Interviewer: Which surface of the target, an acyl-CoA thioesterase from a Gemmatimonadota bacterium, does this 81-residue minibinder cover?

Target: MSKHPTTRRFHVKIPVRFRDLDPMGHVNNSVYFTYLEVARTAYWQELHHDYSYDVLDFVVARAECDYVSAAVLREIVRVEVWMSRIGTTSFVLDYEMFDEASDRLVARGRTVQVMIDTKTGRPRPIEPALRERLRSFAEHWGARPEE

Starting binder: MSEEEEEVVEILKEVMKQFGAEASRAKVEPDEDDGDDRIRIKVYDDDGFLYVEAVAEKDPGNHWRVVVELYLLVPLLLRRR

Predicted starting complex, target first:
């Protein structure tokens, strides 16, 4: 079987937990932001091949979630994430969440991250080496971020 | 404030906590453009600067959207000791 570039987006799979549910049996709307965080963390750690939390050298400046069809117990939420924009100090991640079994669209997300200098806490420019790494990783997973 | 609006406010406060914002200072403000289908919460720091804003929207199809902006990430970091 020949080697092919992946055409599937980077993703994580998150089983719905009983404690994620509201009294109506749906994943609480605030929990989807935790799902975004799980996906964003995994994306960044994989990009750097560094699975510590020390690798997270950005802060979130904006987060959005559109709720389409609530996830329920025993579903596995597949959170697909890709980089859609690389700015001067920031980058944008877009997300789509699906029920793994049915491909039902559950939710959409978007987050804006700002790179920080961990010593001063100030925003910093995305340096050329990091920019190339972001671009290459995004392209490996089928995205072409705007710059 | 209705029961539904109170539930939405609690969702927004919980989301804001996930980003490190202290929701105890949240103020619910009306949104003149969308009436009852939009809830806006603003959180101010001890100096009176707006640092977090969250909006929940419910469209006619009952789909919710939540947006959180952390305006004071830069000023908050600059003021930390």
């Amino acid at each position: 079987m020949s080697k092919h570039p992946t055409t599937r987006r980077f993703h994580v799979k998150i089983p719905v937990r009983f404690r994620d549910l509201d009294p109506m049996g749906h994943v609480n709307n605030s929990v989807y932001f935790t799902y975004l965080e799980v996906a964003r963390t995994a994306y960044w750690q994989e990009l750097h091949h560094d699975y510590s939390y020390d690798v997270l050298d950005f802060v979130v400046a904006r987060a959005e979630c559109d709720y389409v069809s609530a996830a329920v117990l025993r579903e596995i939420v597949r959170v697909e994430v890709w980089m859609s924009r690389i700015g001067t100090t920031s980058f944008v991640l877009d997300y789509e969440m699906f029920d793994e079994a049915s491909d039902r669209l559950v939710a959409r997300g978007r987050t804006v991250q700002v790179m920080i200098d961990t010593k001063t806490g100030r925003p910093r420019p995305i340096e050329p080496a990091l920019r190339e790494r972001l671009r290459s990783f995004a392209e490996h997973w089928g995205a072409r971020p705007e710059e | 404030m209705s029961e539904e609006e109170e539930e939405v406010v609690e969702i927004l406060k919980e989301v804001m906590k996930q980003f490190g914002a202290e929701a105890s200072r949240a103020k619910v403000e009306p949104d003149e453009d969308d009436g009852d289908d939009r809830i806006r919460i603003k959180v101010y720091d001890d100096d009176g600067f707006l640092y977090v804003e969250a909006v929940a929207e419910k469209d006619p199809g009952n789909h919710w959207r939540v947006v959180v902006e952390l305006y004071l990430l830069v000023p908050l970091l600059l003021r930390r000791r």

Designer: It covers an exposed strand edge, roughly target Val59 to Tyr67, and a neighbouring helix bearing Asn29, Ser30, Phe33 and Thr34. The binder's third strand pairs with that edge, while its first helix meets the target helix. All structures and outcomes here are computed, not measured, with binding judged by how a structure predictor scores the interface.

Interviewer: Each candidate edits the parent sequence, the best binder so far. What about p.Glu69Met, where the glutamate forms a salt bridge with target Arg62?

Designer: It ranks lower, and the model cannot place it reliably. Methionine has no charge to offer the arginine, which probably explains the drop.

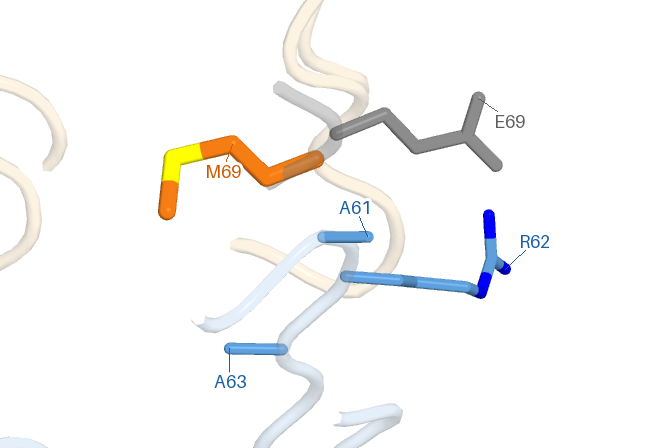
The p.Glu69Met site near target Arg62, overlaid on the parent pose, with the old side chain gray, the new one orange and target residues blue. Here and below, any dashes link polar atoms that lie close in one sampled model; some don't hold up in repeat predictions, and the text doesn't count them.

Interviewer: And p.Arg65Gln? That arginine pairs with target Glu64 and Asp66, but also lies near the positive target Arg62.

Designer: This is a poorer predicted binder, with an uncertain placement. Two salt bridges apparently outweigh the nearby repulsion.

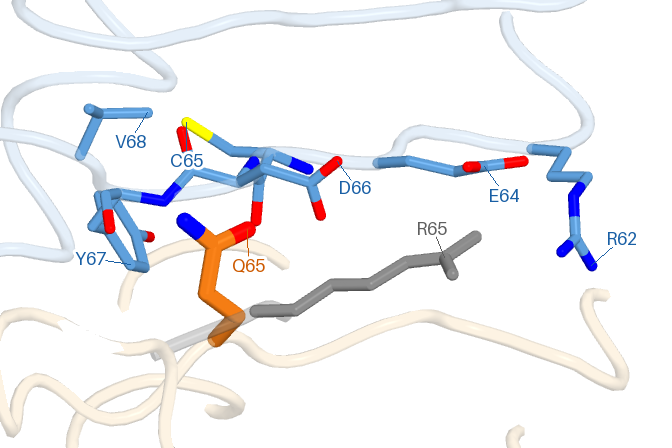
The p.Arg65Gln site with target Arg62, Glu64 and Asp66.

Interviewer: In p.Val15Ile + p.Leu77Tyr, the valine rests against target Ser30 and Phe33, and the leucine against target Gly121. What happens?

Designer: The pair is inferior by the score and yields no trustworthy complex. Both side chains grow, so crowding is plausible, but neither can be blamed individually.

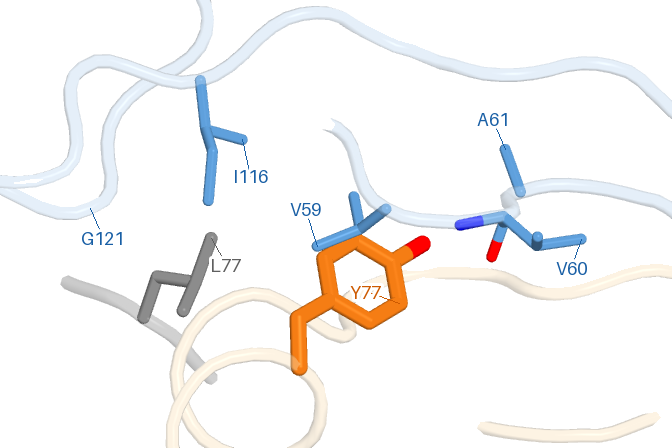
The p.Leu77Tyr site with target Val59, Ile116 and Gly121.

Interviewer: What does p.Val15Trp do alone, at that same contact with target Ser30 and Phe33?

Designer: It is predicted to bind more weakly, without a settled pose. Tryptophan's double ring is probably too bulky for the space between the helices.

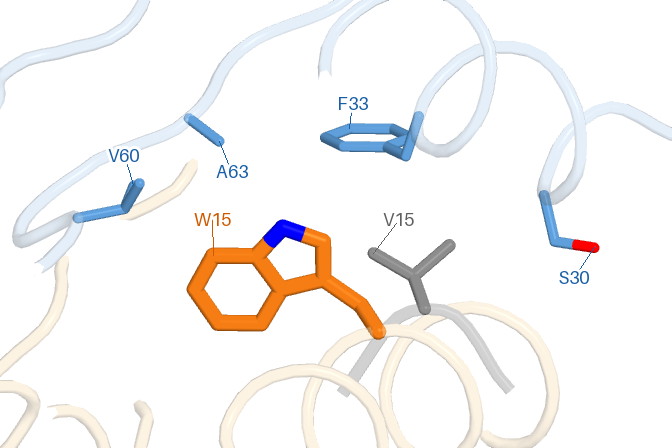
The p.Val15Trp site with target Ser30 and Phe33.

Interviewer: Consider p.Gln18Asn + p.Arg65Ala + p.Val66Leu + p.Glu69Leu. Binder Gln18 hydrogen-bonds to target Ser30 and Thr34, Val66 touches target Phe33 and Tyr67, and the charged residues supply the salt bridges.

Designer: It ranks lower, and its docking is doubtful. Removing both charges could suffice, though the shorter amide and larger hydrophobic residue may contribute.

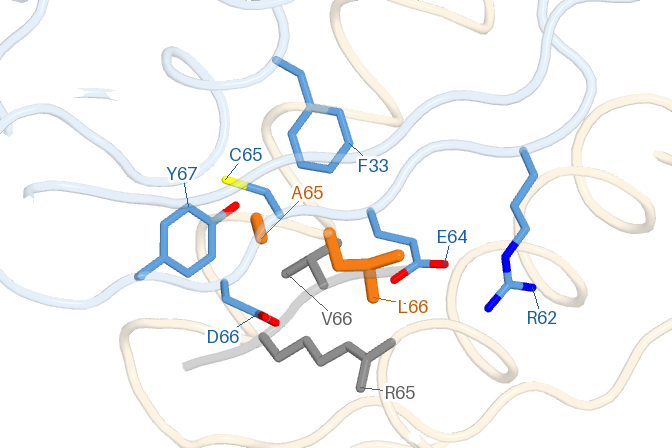
The p.Arg65Ala + p.Val66Leu sites with target Phe33, Glu64, Asp66 and Tyr67.

Interviewer: How about p.Val66Ala? Besides touching those two target rings, the valine makes a backbone hydrogen bond with target Cys65.

Designer: Predicted binding weakens, and no dependable arrangement emerges. Alanine can make the same backbone bond, so reduced packing or its weaker preference for strands is the likelier cause.

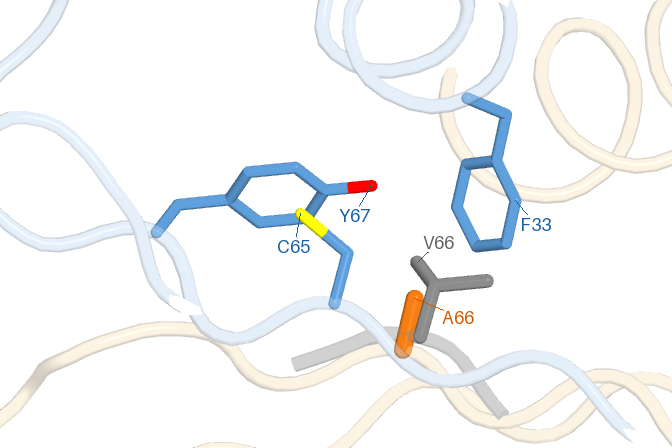
The p.Val66Ala site with target Phe33, Cys65 and Tyr67.

Interviewer: How does p.Glu69Val fare, replacing the partner of target Arg62?

Designer: It is inferior by the score, again with an unresolved pose. Valine suits strands, yet shares methionine's outcome, suggesting that the charge matters.

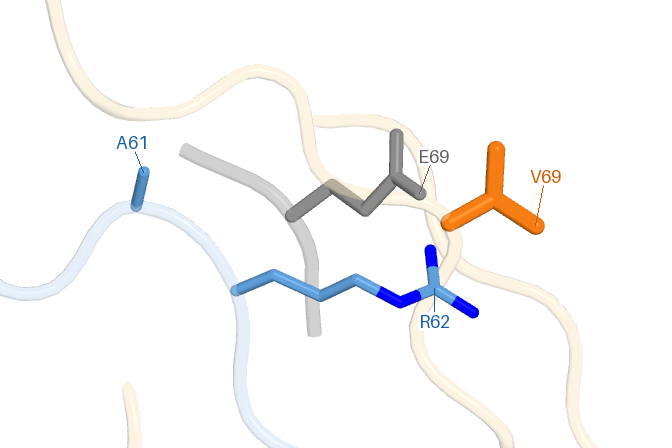
The p.Glu69Val site with target Ala61 and Arg62.

Interviewer: Take p.Val15Glu + p.Gln18Met. The valine meets target Ser30 and Phe33, while the glutamine bonds to target Ser30 and Thr34.

Designer: Together they make a poorer predicted binder whose position is unclear. A charge beside the phenylalanine could be costly, as could losing the hydrogen-bonding amide.

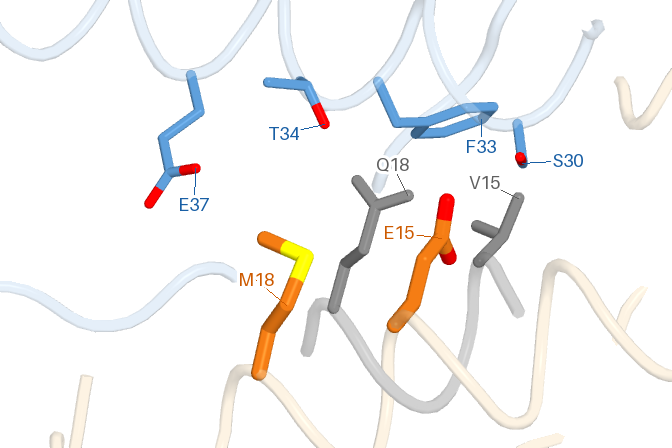
The p.Val15Glu + p.Gln18Met sites with target Ser30, Phe33 and Thr34.

Interviewer: What of p.Arg65Lys + p.Val66Gly + p.Glu69Gln + p.Leu77Pro? These alter both salt-bridging residues, the valine against target Phe33 and Tyr67, and the leucine against target Gly121.

Designer: The combination ranks lower and cannot be positioned with confidence. Lysine keeps its charge, but glutamine is neutral and glycine tends to loosen strands. Their separate effects are unknown.

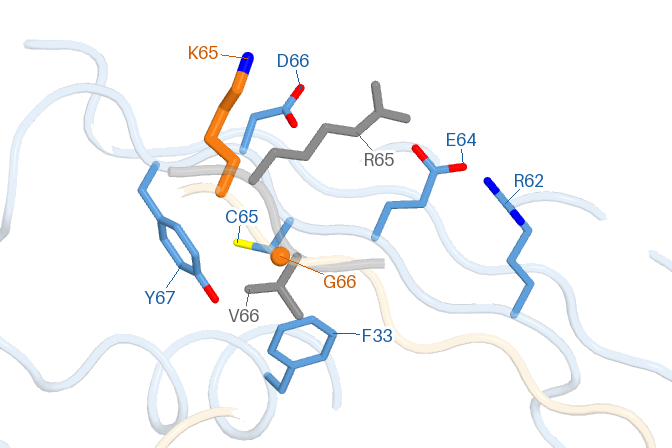
The p.Arg65Lys + p.Val66Gly sites with target Phe33, Glu64, Asp66 and Tyr67.

Interviewer: And p.Trp64Leu? The tryptophan lies against target Tyr67 and shares a backbone hydrogen bond with it.

Designer: This candidate is predicted to bind more tightly and becomes the parent sequence. Leucine keeps both interactions, so the contacts don't explain the gain. Perhaps a smaller side chain fits more easily.

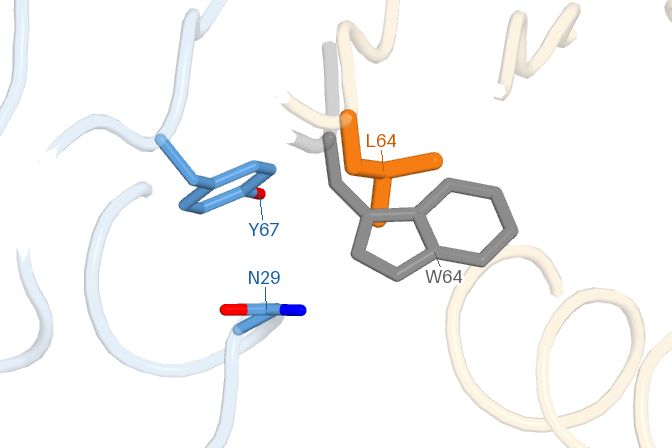
The p.Trp64Leu site with target Asn29 and Tyr67.

Interviewer: Now p.Glu14Gln + p.His63Ile + p.Leu70Val + p.Leu76Gly. Binder Glu14 touches target Ser30, and His63 bonds to the backbone of target Tyr67 and touches target Val68. Binder Leu70 meets target Val60 and Ala61, while Leu76 has no lasting contact.

Designer: It ranks far higher, and all four edits carry forward. The binder shifts, with Gln14 hydrogen-bonding to target Thr34 and Ile63 taking over from Leu64 in packing against target Tyr67. Binder Val70 keeps the backbone bond and packing with target Ala61, while Gly76 stays free. Isoleucine and valine favor strands and may steady the pairing, but no edit earns individual credit.

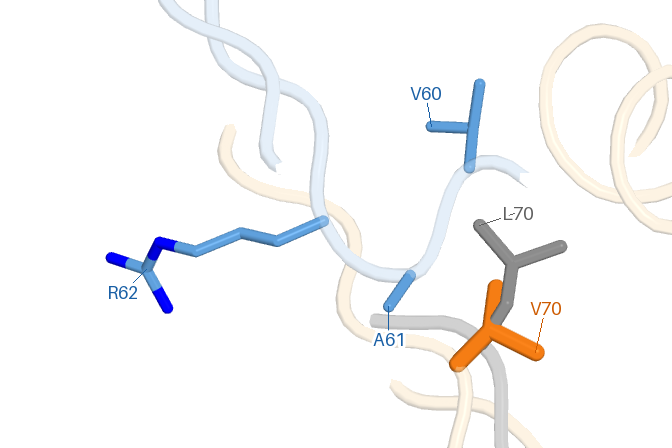
The p.Leu70Val site with target Val60, Ala61 and Arg62.

Interviewer: What about p.Val68Leu + p.Val70Ile + p.Leu72Ile + p.Arg79Tyr? The valines pair with the backbone of target Ala63 and Ala61, the leucine touches target Val114, and the arginine bonds to the backbone of target Thr118.

Designer: It is a far poorer predicted binder. Positions 68, 70 and 72 gain contacts with target Phe33, Val60 and Val59 respectively, but Tyr79 loses hold of the target. That loss or crowding along the strand may be responsible. More contacts need not mean a better fit.

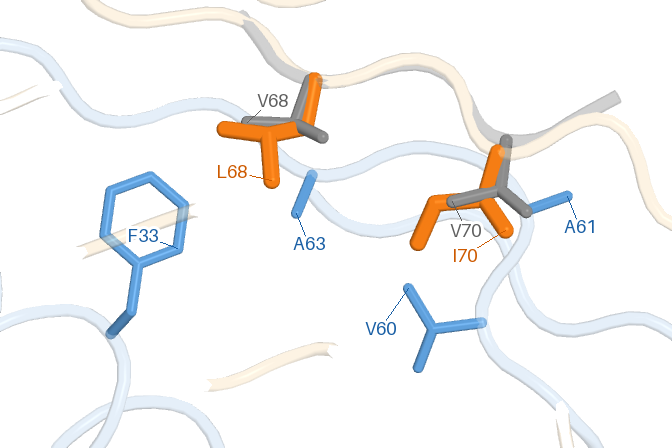
The p.Val68Leu + p.Val70Ile sites with target Phe33, Val60, Ala61 and Ala63.

Interviewer: How does p.Arg65His compare, given the arginine's salt bridges to target Glu64 and Asp66?

Designer: It ranks lower, so the arginine stays. Histidine hydrogen-bonds to target Asp66, but both salt bridges disappear. Being mostly neutral, it probably serves this acidic patch poorly, as glutamine does.

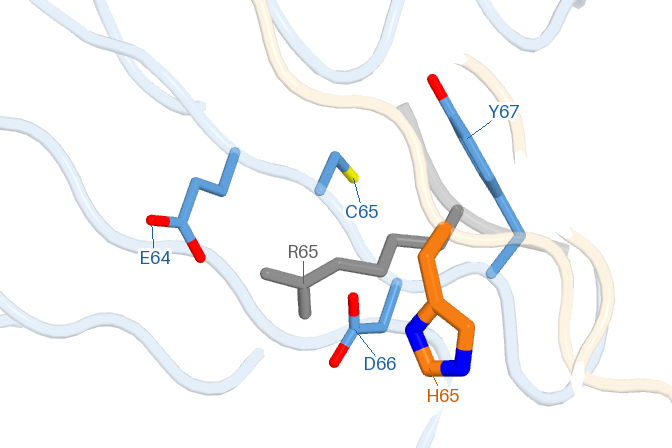
The p.Arg65His site with target Glu64 and Asp66.

Interviewer: Take p.Gln18Lys + p.Leu73Phe. In this parent, the glutamine touches target Glu37 and hydrogen-bonds to target Arg40, while the leucine has no regular partner.

Designer: The pair is predicted to bind more weakly. The lysine meets target Ser30 and Thr34, and the phenylalanine reaches target Arg122 and Pro123. Binder Arg65 loses its bridge to target Glu64, so accommodating these edits may disturb the strand.

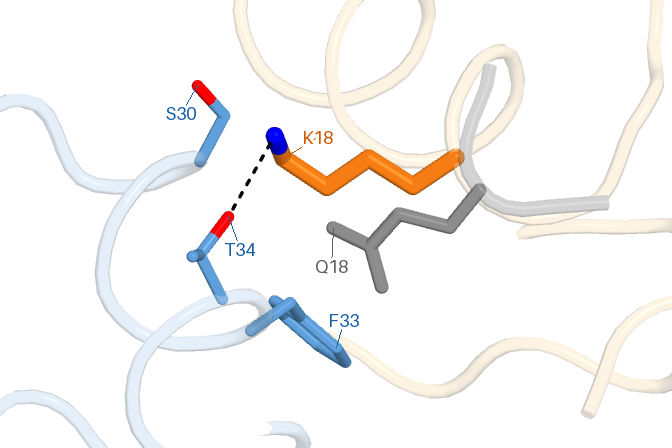
The p.Gln18Lys site with target Ser30, Phe33 and Thr34.

Interviewer: And p.Gln14Glu + p.Leu78Arg? The glutamine hydrogen-bonds to target Thr34, and the leucine leans on target Val59.

Designer: This one is inferior by the score. The glutamate only grazes target Ser30, and the arginine finds no stable partner. Losing either the hydrogen bond or the hydrophobic contact could account for it.

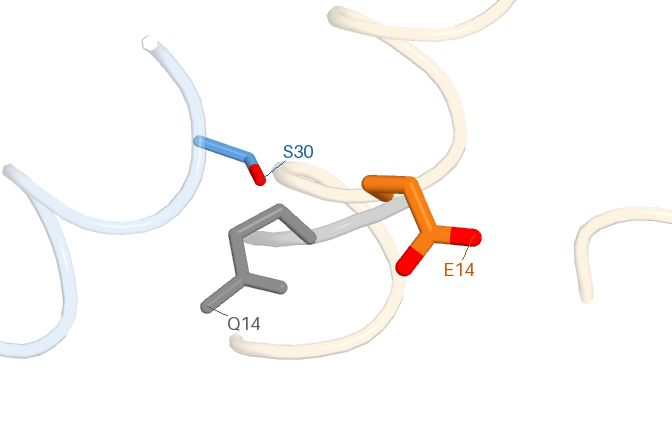
The p.Gln14Glu site with target Ser30.

Interviewer: What happens with p.Glu6Arg + p.Glu7Arg? Binder Glu6 has no persistent contact, while Glu7 touches and hydrogen-bonds to target Asn29.

Designer: It is a better predicted binder and becomes the parent sequence. Neither arginine holds onto the target, although binder Ile63 now reaches target Asn29. Direct contacts offer little explanation. Reducing the negative charge of this very acidic helix may help.

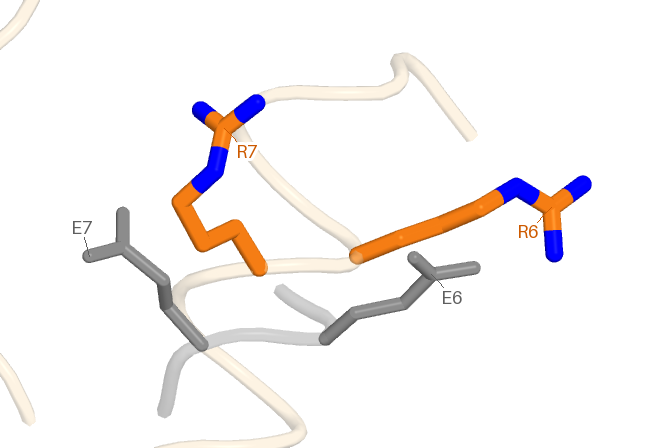
The p.Glu6Arg + p.Glu7Arg sites, with no target residue close enough to draw.

Interviewer: And p.Lys42Arg, on the binder's first strand, where the lysine makes no regular target contact?

Designer: It ranks about level, so the parent sequence stands. The arginine also stays clear of the target, and preserving the charge there probably changes little.

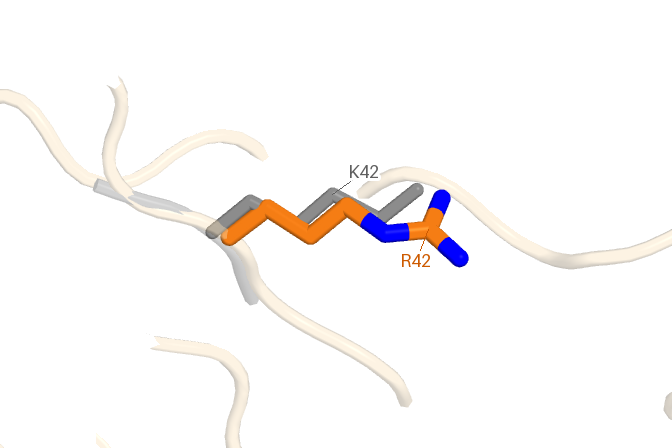
The p.Lys42Arg site, with no target residue close enough to draw.

Interviewer: Consider p.Ala21Val + p.Gly61Glu + p.Tyr71Lys + p.Leu78Arg. Of these binder residues, only the leucine meets the target, brushing Val59.

Designer: It is far inferior by the score. None of the new side chains engages the target, and elsewhere binder Gln18 loses its bond to the backbone of target Thr34, while Ile63 leaves target Asn29. An altered binder shape is possible, but the cause is unresolved.

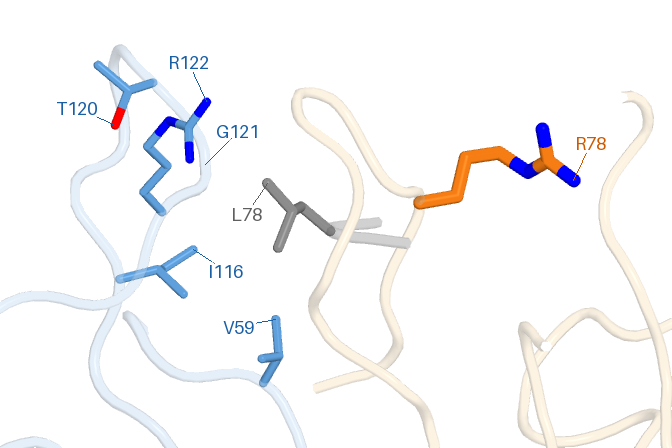
The p.Leu78Arg site with target Val59, Ile116 and Arg122.

Interviewer: What does p.Pro60Glu do? The proline sits in a binder loop, without a sustained target contact.

Designer: It ranks far lower. The glutamate makes no lasting contact either, and binder Gln18 again loses its bond to the backbone of target Thr34. Contacts hardly explain so large a drop. Proline's rigidity may help set up the pairing strand.

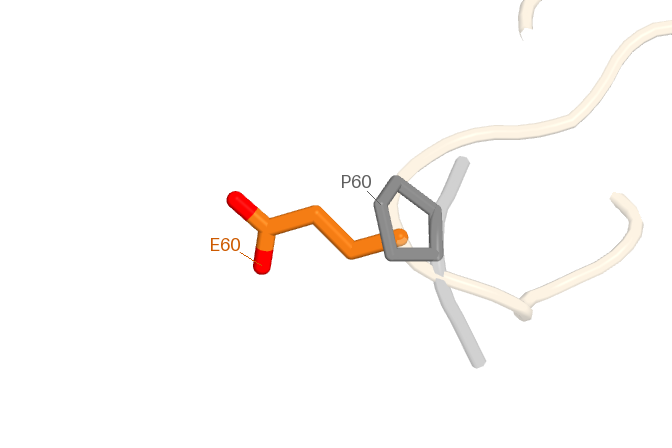
The p.Pro60Glu site, with no target residue close enough to draw.

Interviewer: Which design comes out best overall?

Designer: It carries p.Glu6Arg + p.Glu7Arg + p.Glu14Gln + p.His63Ile + p.Trp64Leu + p.Leu70Val + p.Leu76Gly. It ranks far higher than the starting binder, with a confidently predicted interface.

Final binder: MSEEERRVVEILKQVMKQFGAEASRAKVEPDEDDGDDRIRIKVYDDDGFLYVEAVAEKDPGNILRVVVEVYLLVPGLLRRR

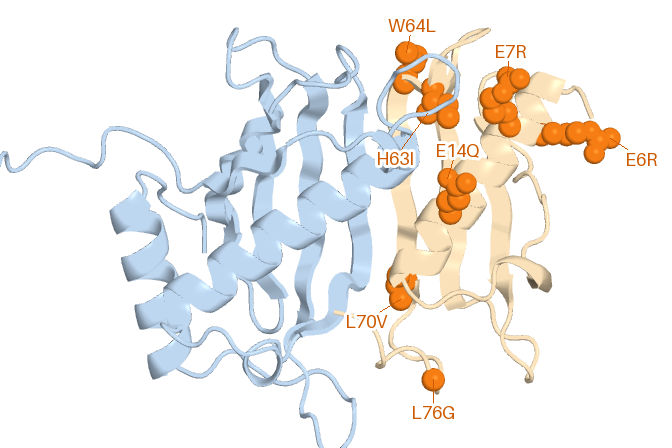
The final complex, with the target pale blue, the binder pale orange and side chains differing from the start as orange spheres.

Interviewer: So what does this target want from a binder?

Designer: The predictions favor a strand whose positions 64, 66, 68 and 70 pair with the backbone of target Tyr67, Cys65, Ala63 and Ala61. Moderate hydrophobic side chains suit it, with leucine at 64 and valines at the others. Binder Arg65 should face target Glu64 and Asp66, and binder Glu69 should face target Arg62.

On the binder helix, they favor Val15 and Phe19 against target Phe33, with Gln14 and Gln18 hydrogen-bonding around target Ser30 and Thr34, and arginines at 6 and 7 taken together. Binder Ile63 and Leu72 cover the ends, at target Tyr67 and Val114. Support for many of these comes only from contacts or combined edits.

The predictions argue against neutralizing binder position 65 or 69, putting tryptophan at 15 or shrinking Val66. They also favor keeping binder Pro60, even though it makes no steady contact with the target.